# A nanobody against an AraC-type arabinose-binding domain

A proline at the start of a short helix was the most distinctive residue of the target site, its ring surrounded by leucine and phenylalanine side chains from the starting nanobody. Beyond it ran a strand that ended in an acidic tail. The target was an AraC-type arabinose-binding/dimerisation domain-containing protein from Streptosporangiaceae. All structures and binding effects described here were computed, and none were measured.

Target sequence: MSTHVFFEPHEWSFQKLGHRGKLFESSSAVTSSNHLIIEIHGRLPAWLCQLECDFVYYVLEGHGTFHFEDRQENCKQGNLVTIPRGTKFTYEGDALKMLLTSTPPWGPAQERVFDDED

Starting nanobody sequence: DVQLVESGGGLVQPGGSLRLSCAASGFTFSLYLMGWFRQAPGKEREFIGSIRVKYDWIFYAVSEKGRFTISRDNSKNTLYLQMNSLRPEDTAVYYCAAKRYTSSSAGFAYWGQGTLVTVSS

Predicted starting complex, target first:
């Protein structure tokens, strides 16, 4: 089947402790980016940095706060959040649901994770 | 020294199943991103999926379409790949890889030697 319209995925690509995401299969048709539905209830347990990917979030539902090294910014439905590669960030939300677009397609090996674990 | 040793490869019929293991040593398993890759003859190495061990964050490449499952046993420092509904196209050398998830390098630092999986009648 040729597919130009993609359903929100049924299965979570990752989920743990209130943080979960679903990867659209759109990368089979458009290879320059990938897209995920992200849901979060609470705060990410770590700070992140995408070494090779630019992230763009669009808020579909809920409220949240993105934390950067020098500021924090609130977000709500209809807001766009842009995170250029190399930016250290984390975020939190109460029933926050977002569409994430990663350019180029996100992969885990380029993601740096910071926490207080040795 | 960091070592990754894959095992469990072999000959299997189409539609069959196989579980691969990757025994890890020489590092604190919970601090690592662990991944599975494969390389079919004449093809580029292909990412299958990964797990951030501490957080149990598992990510699968889209091409797997639910046939493969990543898991681990922390008491044995072992990563697993369960492969179901195998097809001839799954024939490849399978590799596990690791990187410390706090690393500022964008790629995996450690690789196993690989284990061959052949799917044929």
């Amino acid at each position: 089947m040729s597919t130009h319209v993609f359903f929100e995925p049924h299965e979570w690509s990752f989920q743990k402790l209130g943080h979960r995401g679903k990867l659209f299969e759109s990368s089979s048709a458009v290879t320059s980016s990938n897209h995920l539905i992200i849901e979060i209830h609470g705060r990410l347990p770590a700070w992140l940095c995408q070494l090779e990917c630019d992230f763009v979030y669009y808020v579909l539902e809920g409220h949240g706060t993105f934390h950067f090294e020098d500021r924090q910014e609130n977000c709500k439905q209809g807001n766009l959040v842009t995170i250029p590669r190399g930016t250290k960030f984390t975020y939190e939300g109460d029933a926050l649901k977002m569409l994430l677009t990663s350019t180029p397609p996100w992969g885990p090996a380029q993601e740096r994770v910071f926490d207080d674990e040795d | 020294d960091v070592q990754l040793v894959e095992s469990g490869g072999g000959l299997v019929q189409p539609g069959g199943s196989l579980r691969l293991s990757c025994a890890a040593s020489g590092f604190t398993f919970s601090l690592y991103l662990m991944g599975w890759f494969r390389q079919a003859p004449g093809k580029e190495r292909e990412f299958i999926g990964s797990i951030r061990v501490k957080y149990d964050w598992i990510f699968y490449a889209v091409s797997e379409k639910g046939r493969f499952t990543i898991s681990r046993d922390n008491s044995k420092n072992t990563l697993y790949l369960q492969m179901n509904s195998l097809r001839p196209e799954d024939t490849a050398v399978y590799y596990c890889a690791a990187k410390r998830y706090t690393s500022s390098s964008a790629g995996f630092a450690y690789w196993g030697q690989g284990t061959l999986v052949t799917v044929s009648s």

Residues were numbered sequentially along each chain, without an antibody numbering scheme. Each variant was built on, and compared with, the best design so far, called the baseline.

## CDR2 and the target strand

Changing binder arginine 52 to methionine, in CDR2, was predicted to strengthen binding. The arginine had formed a salt bridge with target Glu111, hydrogen-bonded to the backbone of Pro108 and rested against Val113. Methionine kept only the Val113 contact. An uncharged side chain may have suited this spot because the polar bonds did not repay the cost of partly burying a charge. Met52 entered the baseline.

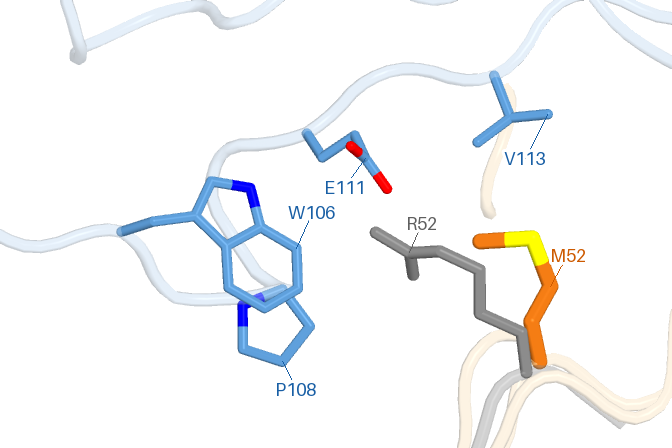
Arginine 52 to methionine, with the old side chain in gray, the new one in orange, and target Trp106, Pro108, Glu111 and Val113 in blue. Throughout, dashed lines are the polar contacts of just the one model drawn; only those that persist from model to model count as bonds in the text.

In the same loop, tyrosine 55 to phenylalanine left predicted binding about the same. Both rings lay against target Pro45 and Ala46, and the hydrogen bond to Asp115 gave way to simple packing. The hydroxyl therefore seemed dispensable. The baseline kept Tyr55.

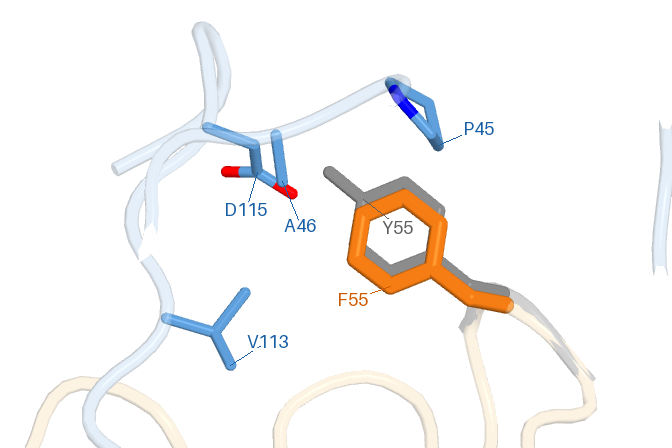
Tyrosine 55 to phenylalanine, beside target Pro45, Ala46, Val113 and Asp115.

## CDR3 along the helix and strand

The CDR3 substitution lysine 99 to serine was expected to hurt. Lysine had touched target Ala109 and hydrogen-bonded to its backbone, whereas the short serine only grazed Arg112. Despite some new packing elsewhere, binder Tyr101 lost its hydrogen bond to target Asp115, and binder Thr102 lost its bond to target Arg112. This suggested that the lysine helped seat the rest of the loop, and it stayed in the baseline.

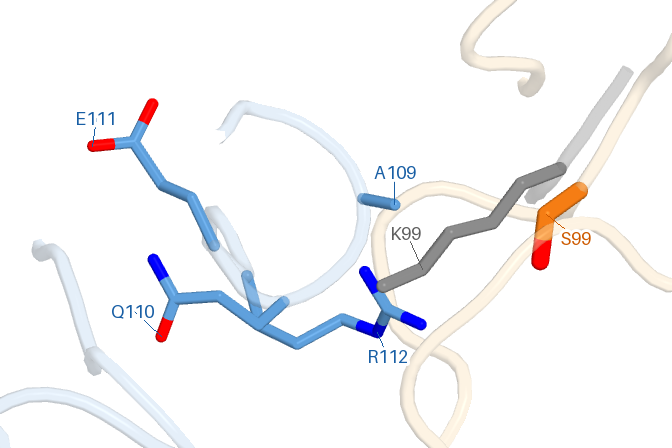
Lysine 99 to serine, with target Ala109, Gln110, Glu111 and Arg112.

With threonine 102 to leucine and glycine 107 to methionine, both in CDR3, the modelled interface deteriorated. Leu102 kept the hydrogen bond from its backbone to target Arg112 and added contact with Phe114. Met107 lost the backbone hydrogen bond that glycine had made with target Ala109 and found no lasting partner. The cost could not be assigned to either substitution, and neither was kept.

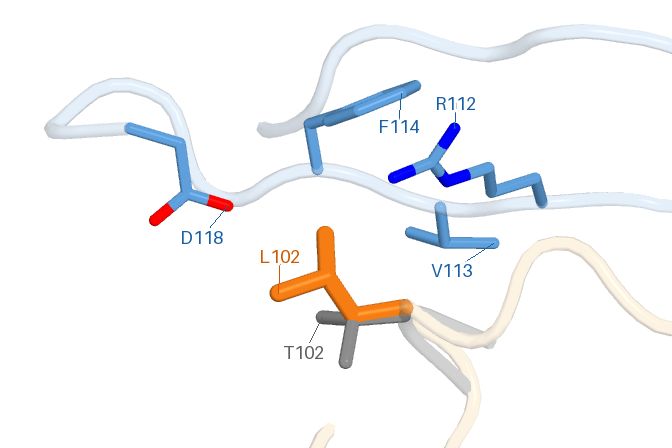
Threonine 102 to leucine, near target Arg112, Val113, Phe114 and Asp118.

A variant combining lysine 99 to isoleucine with alanine 106 to isoleucine was predicted to weaken binding greatly. Ile99 could not supply lysine's hydrogen bond to target Ala109, and the CDR3 bonds to target Asp115 and Arg112 disappeared again. Binder Ala106 had fitted against target Glu52 and Gln110, while the bulkier isoleucine met Leu51 and Glu52. The losses resembled those of the serine variant, although position 106 may have added to the damage. The pair was discarded.

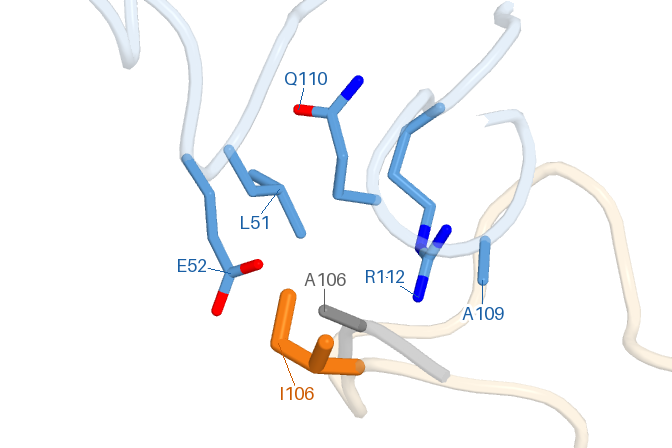
Alanine 106 to isoleucine, among target Leu51, Glu52, Ala109, Gln110 and Arg112.

## The acidic tail and the proline patch

The modelled interface improved with tyrosine 55 to tryptophan in CDR2 and tyrosine 101 to arginine in CDR3. Trp55 gave up the hydrogen bond to target Asp115 but still touched that residue, and it extended the packing from Pro45 and Ala46 to Leu17 and Val113. Arg101 preserved the backbone pairing with target Val113 and added a side-chain hydrogen bond to the same backbone. Where tyrosine had hydrogen-bonded to target Asp115, arginine made salt bridges with Asp115 and Asp118.

A broader ring on a nonpolar patch and a positive charge beside the acidic tail were both plausible gains, but their shares were not separated. Both substitutions entered the baseline, in which binder Lys99 now bonded to the backbone of target Glu111 instead of Ala109.

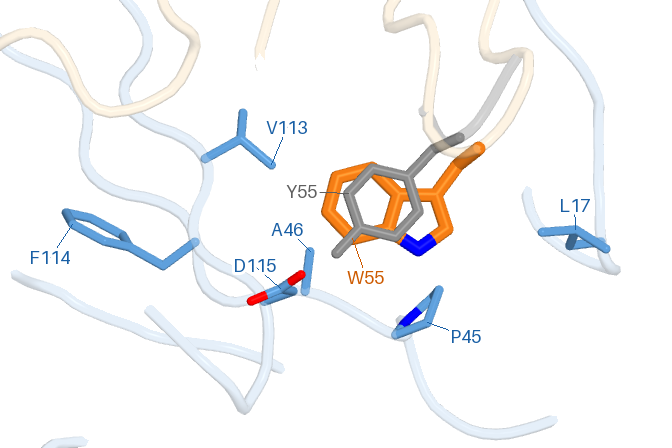
Tyrosine 55 to tryptophan, with target Leu17, Pro45, Ala46, Val113, Phe114 and Asp115.

Leucine 33 to tryptophan in CDR1, together with threonine 102 to histidine in CDR3, was expected to hurt badly. Trp33 kept leucine's contact with target Pro108 and also reached Trp106, while His102 made the same contacts as threonine. Binder Phe59, however, lost its packing against target Ser13 and Pro108. The indole may have crowded its neighbours around the proline, though a cost from histidine could not be excluded. The baseline was unchanged.

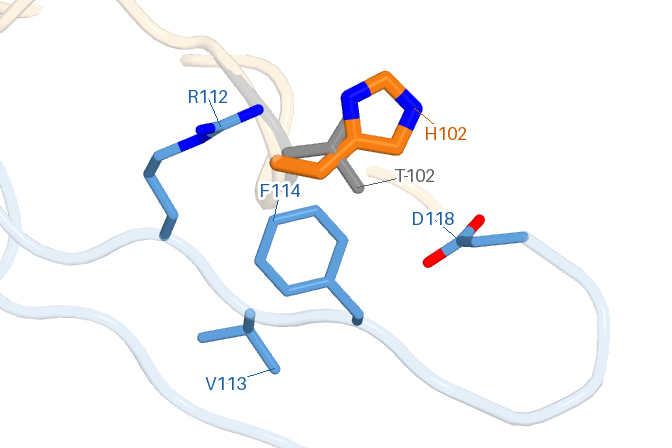
Threonine 102 to histidine, beside target Arg112, Val113, Phe114 and Asp118.

## The centre and edges of the loop contacts

Changing serine 103 to tyrosine in CDR3 was predicted to weaken binding. Either side chain merely brushed target Leu51 and Arg112, and the hydrogen bond from binder Lys99 moved from target Glu111 back to Ala109. These contacts did not explain the result. Ser103 was retained.

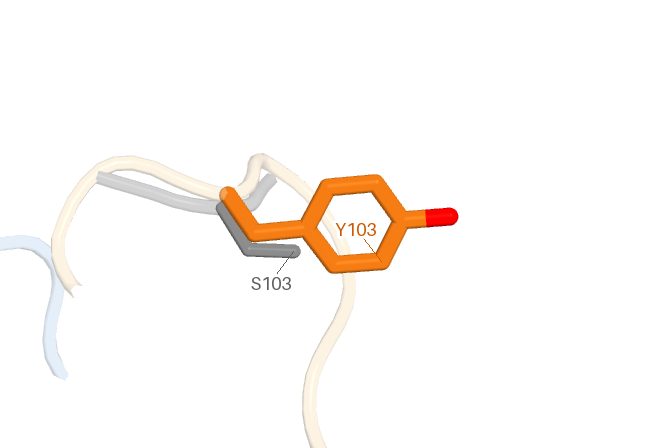
Serine 103 to tyrosine, with no target residue near enough to be drawn.

On changing lysine 99 to tyrosine, the modelled interface deteriorated sharply. Lysine had lain against target Ala109 and bonded to the backbone of Glu111. The variant could not be placed reliably on the target, so its contacts were unknown. Taken with serine and isoleucine, tyrosine suggested that this position needed a long, flexible side chain able to offer an amine to backbone carbonyls at the end of the helix. Lys99 remained.

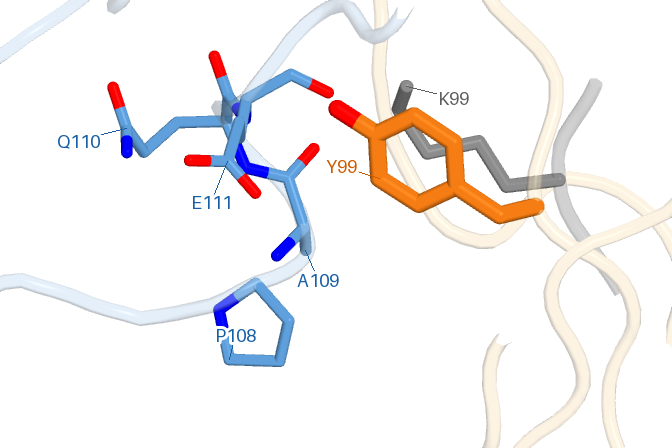
Lysine 99 to tyrosine, laid onto the earlier design's pose, with target Pro108, Ala109, Gln110 and Glu111.

In CDR2, tryptophan 55 to arginine was predicted to weaken binding severely. Arginine gained a salt bridge with target Asp115 and a hydrogen bond to the backbone of Pro45, but it lost the ring's contacts with Leu17, Ala46 and Val113. Binder Arg101 also lost its side-chain bond to the target Val113 backbone. Covering the nonpolar patch apparently mattered more here than matching the nearby charge, and Trp55 stayed.

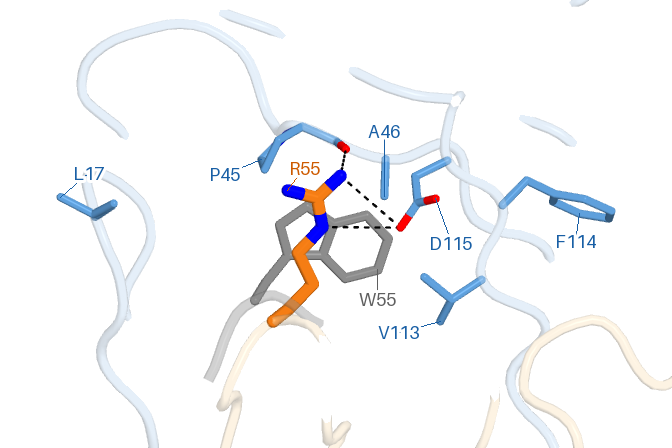
Tryptophan 55 to arginine, among target Leu17, Pro45, Ala46, Val113, Phe114 and Asp115.

Glycine 107 to histidine, in CDR3, was expected to make little difference. The backbone hydrogen bond to target Ala109 disappeared, and histidine formed no persistent contact, while binder Lys99 switched its bond from target Glu111 to Ala109. The glycine's bond thus seemed expendable, making its loss a doubtful explanation for the earlier variant carrying Met107. The baseline kept glycine.

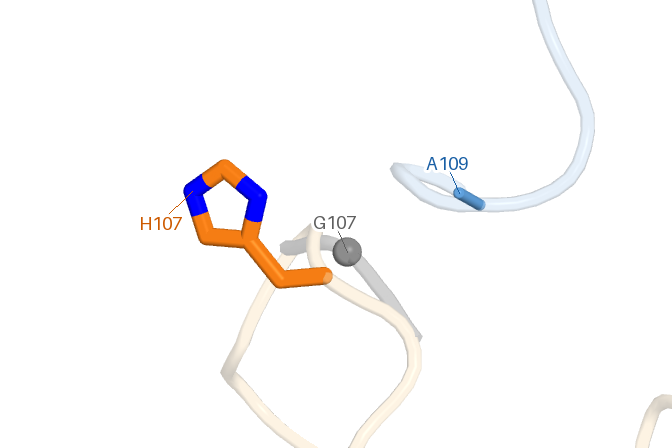
Glycine 107 to histidine, next to target Ala109.

The modelled interface held roughly steady with threonine 102 to alanine. Alanine lost the contact with target Phe114 but still touched Asp118 and bonded through its backbone to Arg112. This part of CDR3 appeared to depend little on the threonine side chain. The substitution was not carried forward.

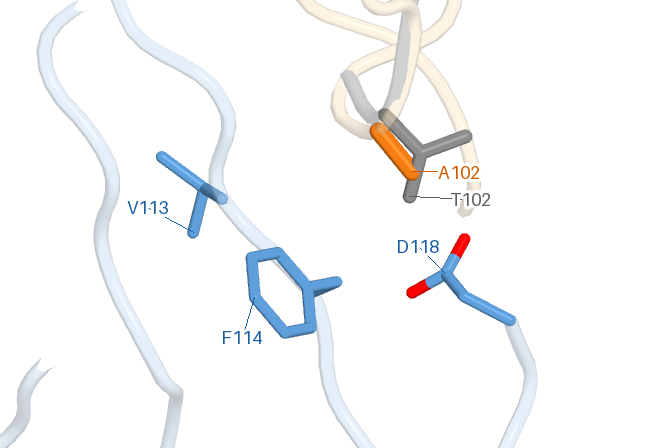
Threonine 102 to alanine, near target Val113, Phe114 and Asp118.

## The CDR2 face and neighbouring CDR3

Two CDR2 substitutions, serine 50 to phenylalanine and lysine 54 to arginine, were together expected to hurt. Serine had hardly reached target Pro108, whereas phenylalanine lay against both Trp106 and Pro108. Arg54 reproduced lysine's salt bridge with target Asp115. Binder Phe59 lost target Pro108, as it had in the Trp33 variant, and now touched Phe14. Competition for room around the proline was again a possible cause, although Phe50 was not tested alone. Neither change was kept.

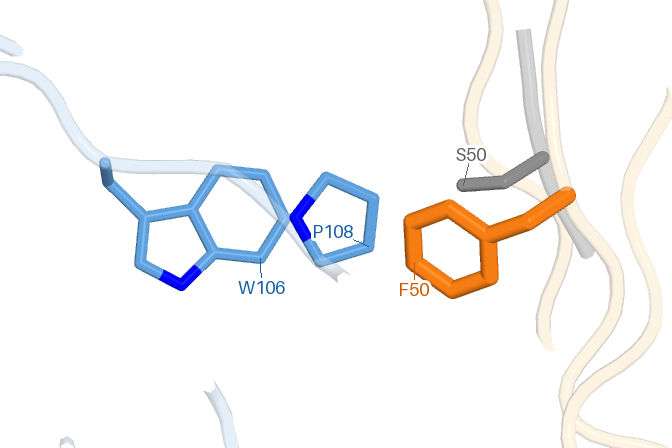
Serine 50 to phenylalanine, beside target Trp106 and Pro108.

Methionine 52 to tyrosine was expected to help. Tyrosine retained the packing against target Val113 and added a hydrogen bond to Glu111, the partner of the original arginine. It seemed to combine useful features of both predecessors, offering a nonpolar body and a polar tip without a charge to bury. Tyr52 joined the baseline.

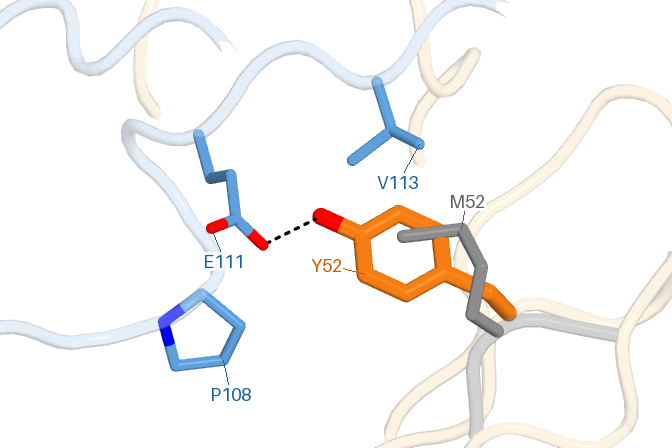
Methionine 52 to tyrosine, with target Pro108, Glu111 and Val113.

Pairing aspartate 56 to arginine in CDR2 with threonine 102 to glutamine in CDR3 was predicted to weaken binding greatly. Asp56 had formed a salt bridge with target Lys16, and binder Thr102 had contacted target Arg112, Phe114 and Asp118. No dependable arrangement emerged for the variant. Repulsion between the new arginine and target Lys16 was a reasonable guess, but the glutamine's part remained unknown. Both were dropped.

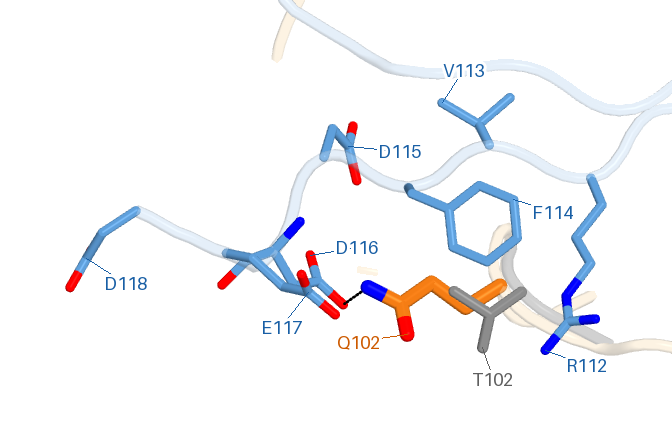
Threonine 102 to glutamine, with the target stretch from Arg112 to Asp118.

With tryptophan 55 to isoleucine and arginine 101 to histidine, the modelled interface deteriorated. Ile55 lost the packing against target Leu17 and Val113 and only skimmed the surrounding residues. His101 kept the backbone pairing with target Val113, but a hydrogen bond to Asp118 replaced the salt bridges to Asp115 and Asp118. Reduced nonpolar coverage, loss of charge or both could have been responsible. The baseline kept Trp55 and Arg101.

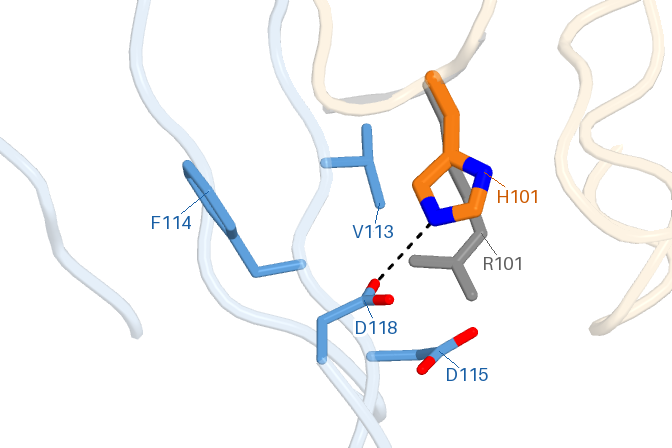
Arginine 101 to histidine, beside target Val113, Phe114, Asp115 and Asp118.

## The whole interface

The best design carried arginine 52 to tyrosine, tyrosine 55 to tryptophan and tyrosine 101 to arginine. It was predicted to bind far better than the starting nanobody, and its interface was modelled with confidence.

Final nanobody sequence: DVQLVESGGGLVQPGGSLRLSCAASGFTFSLYLMGWFRQAPGKEREFIGSIYVKWDWIFYAVSEKGRFTISRDNSKNTLYLQMNSLRPEDTAVYYCAAKRRTSSSAGFAYWGQGTLVTVSS

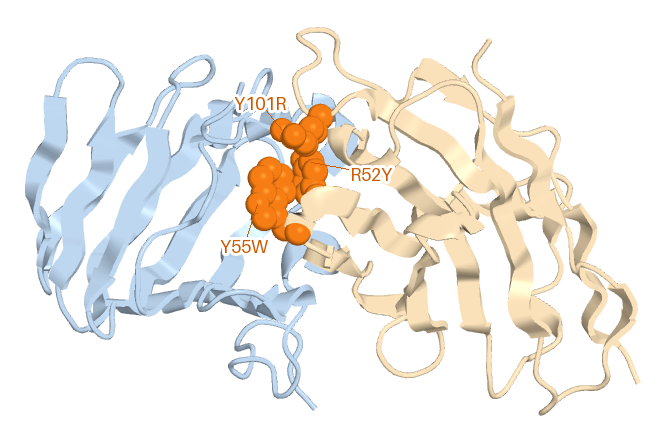
The final complex, with the target in pale blue, the binder in pale orange and the side chains that differ from the start as orange spheres.

The predictions favored aromatic side chains in CDR2: tyrosine at binder position 52 to meet target Val113 and Glu111, and tryptophan at 55 to cover target Leu17, Ala46 and Val113. In CDR3 they favored lysine at 99, reaching the target backbone near the end of the helix, and arginine at 101, facing target Asp115 and Asp118. The gain from Trp55 and Arg101 was seen only as a pair. Less directly, the predictions supported keeping binder Asp56 opposite target Lys16, and the modestly sized binder Leu33 and Ser50 near target Pro108.

Binder position 102 tolerated alanine and 107 tolerated histidine, without predicted benefit. The predictions argued against replacing Lys99, trading the ring at 55 for a positive charge, or placing tyrosine at 103. On the weaker evidence of paired substitutions, they also disfavored reversing the charge at 56 and adding bulky rings around the target's proline.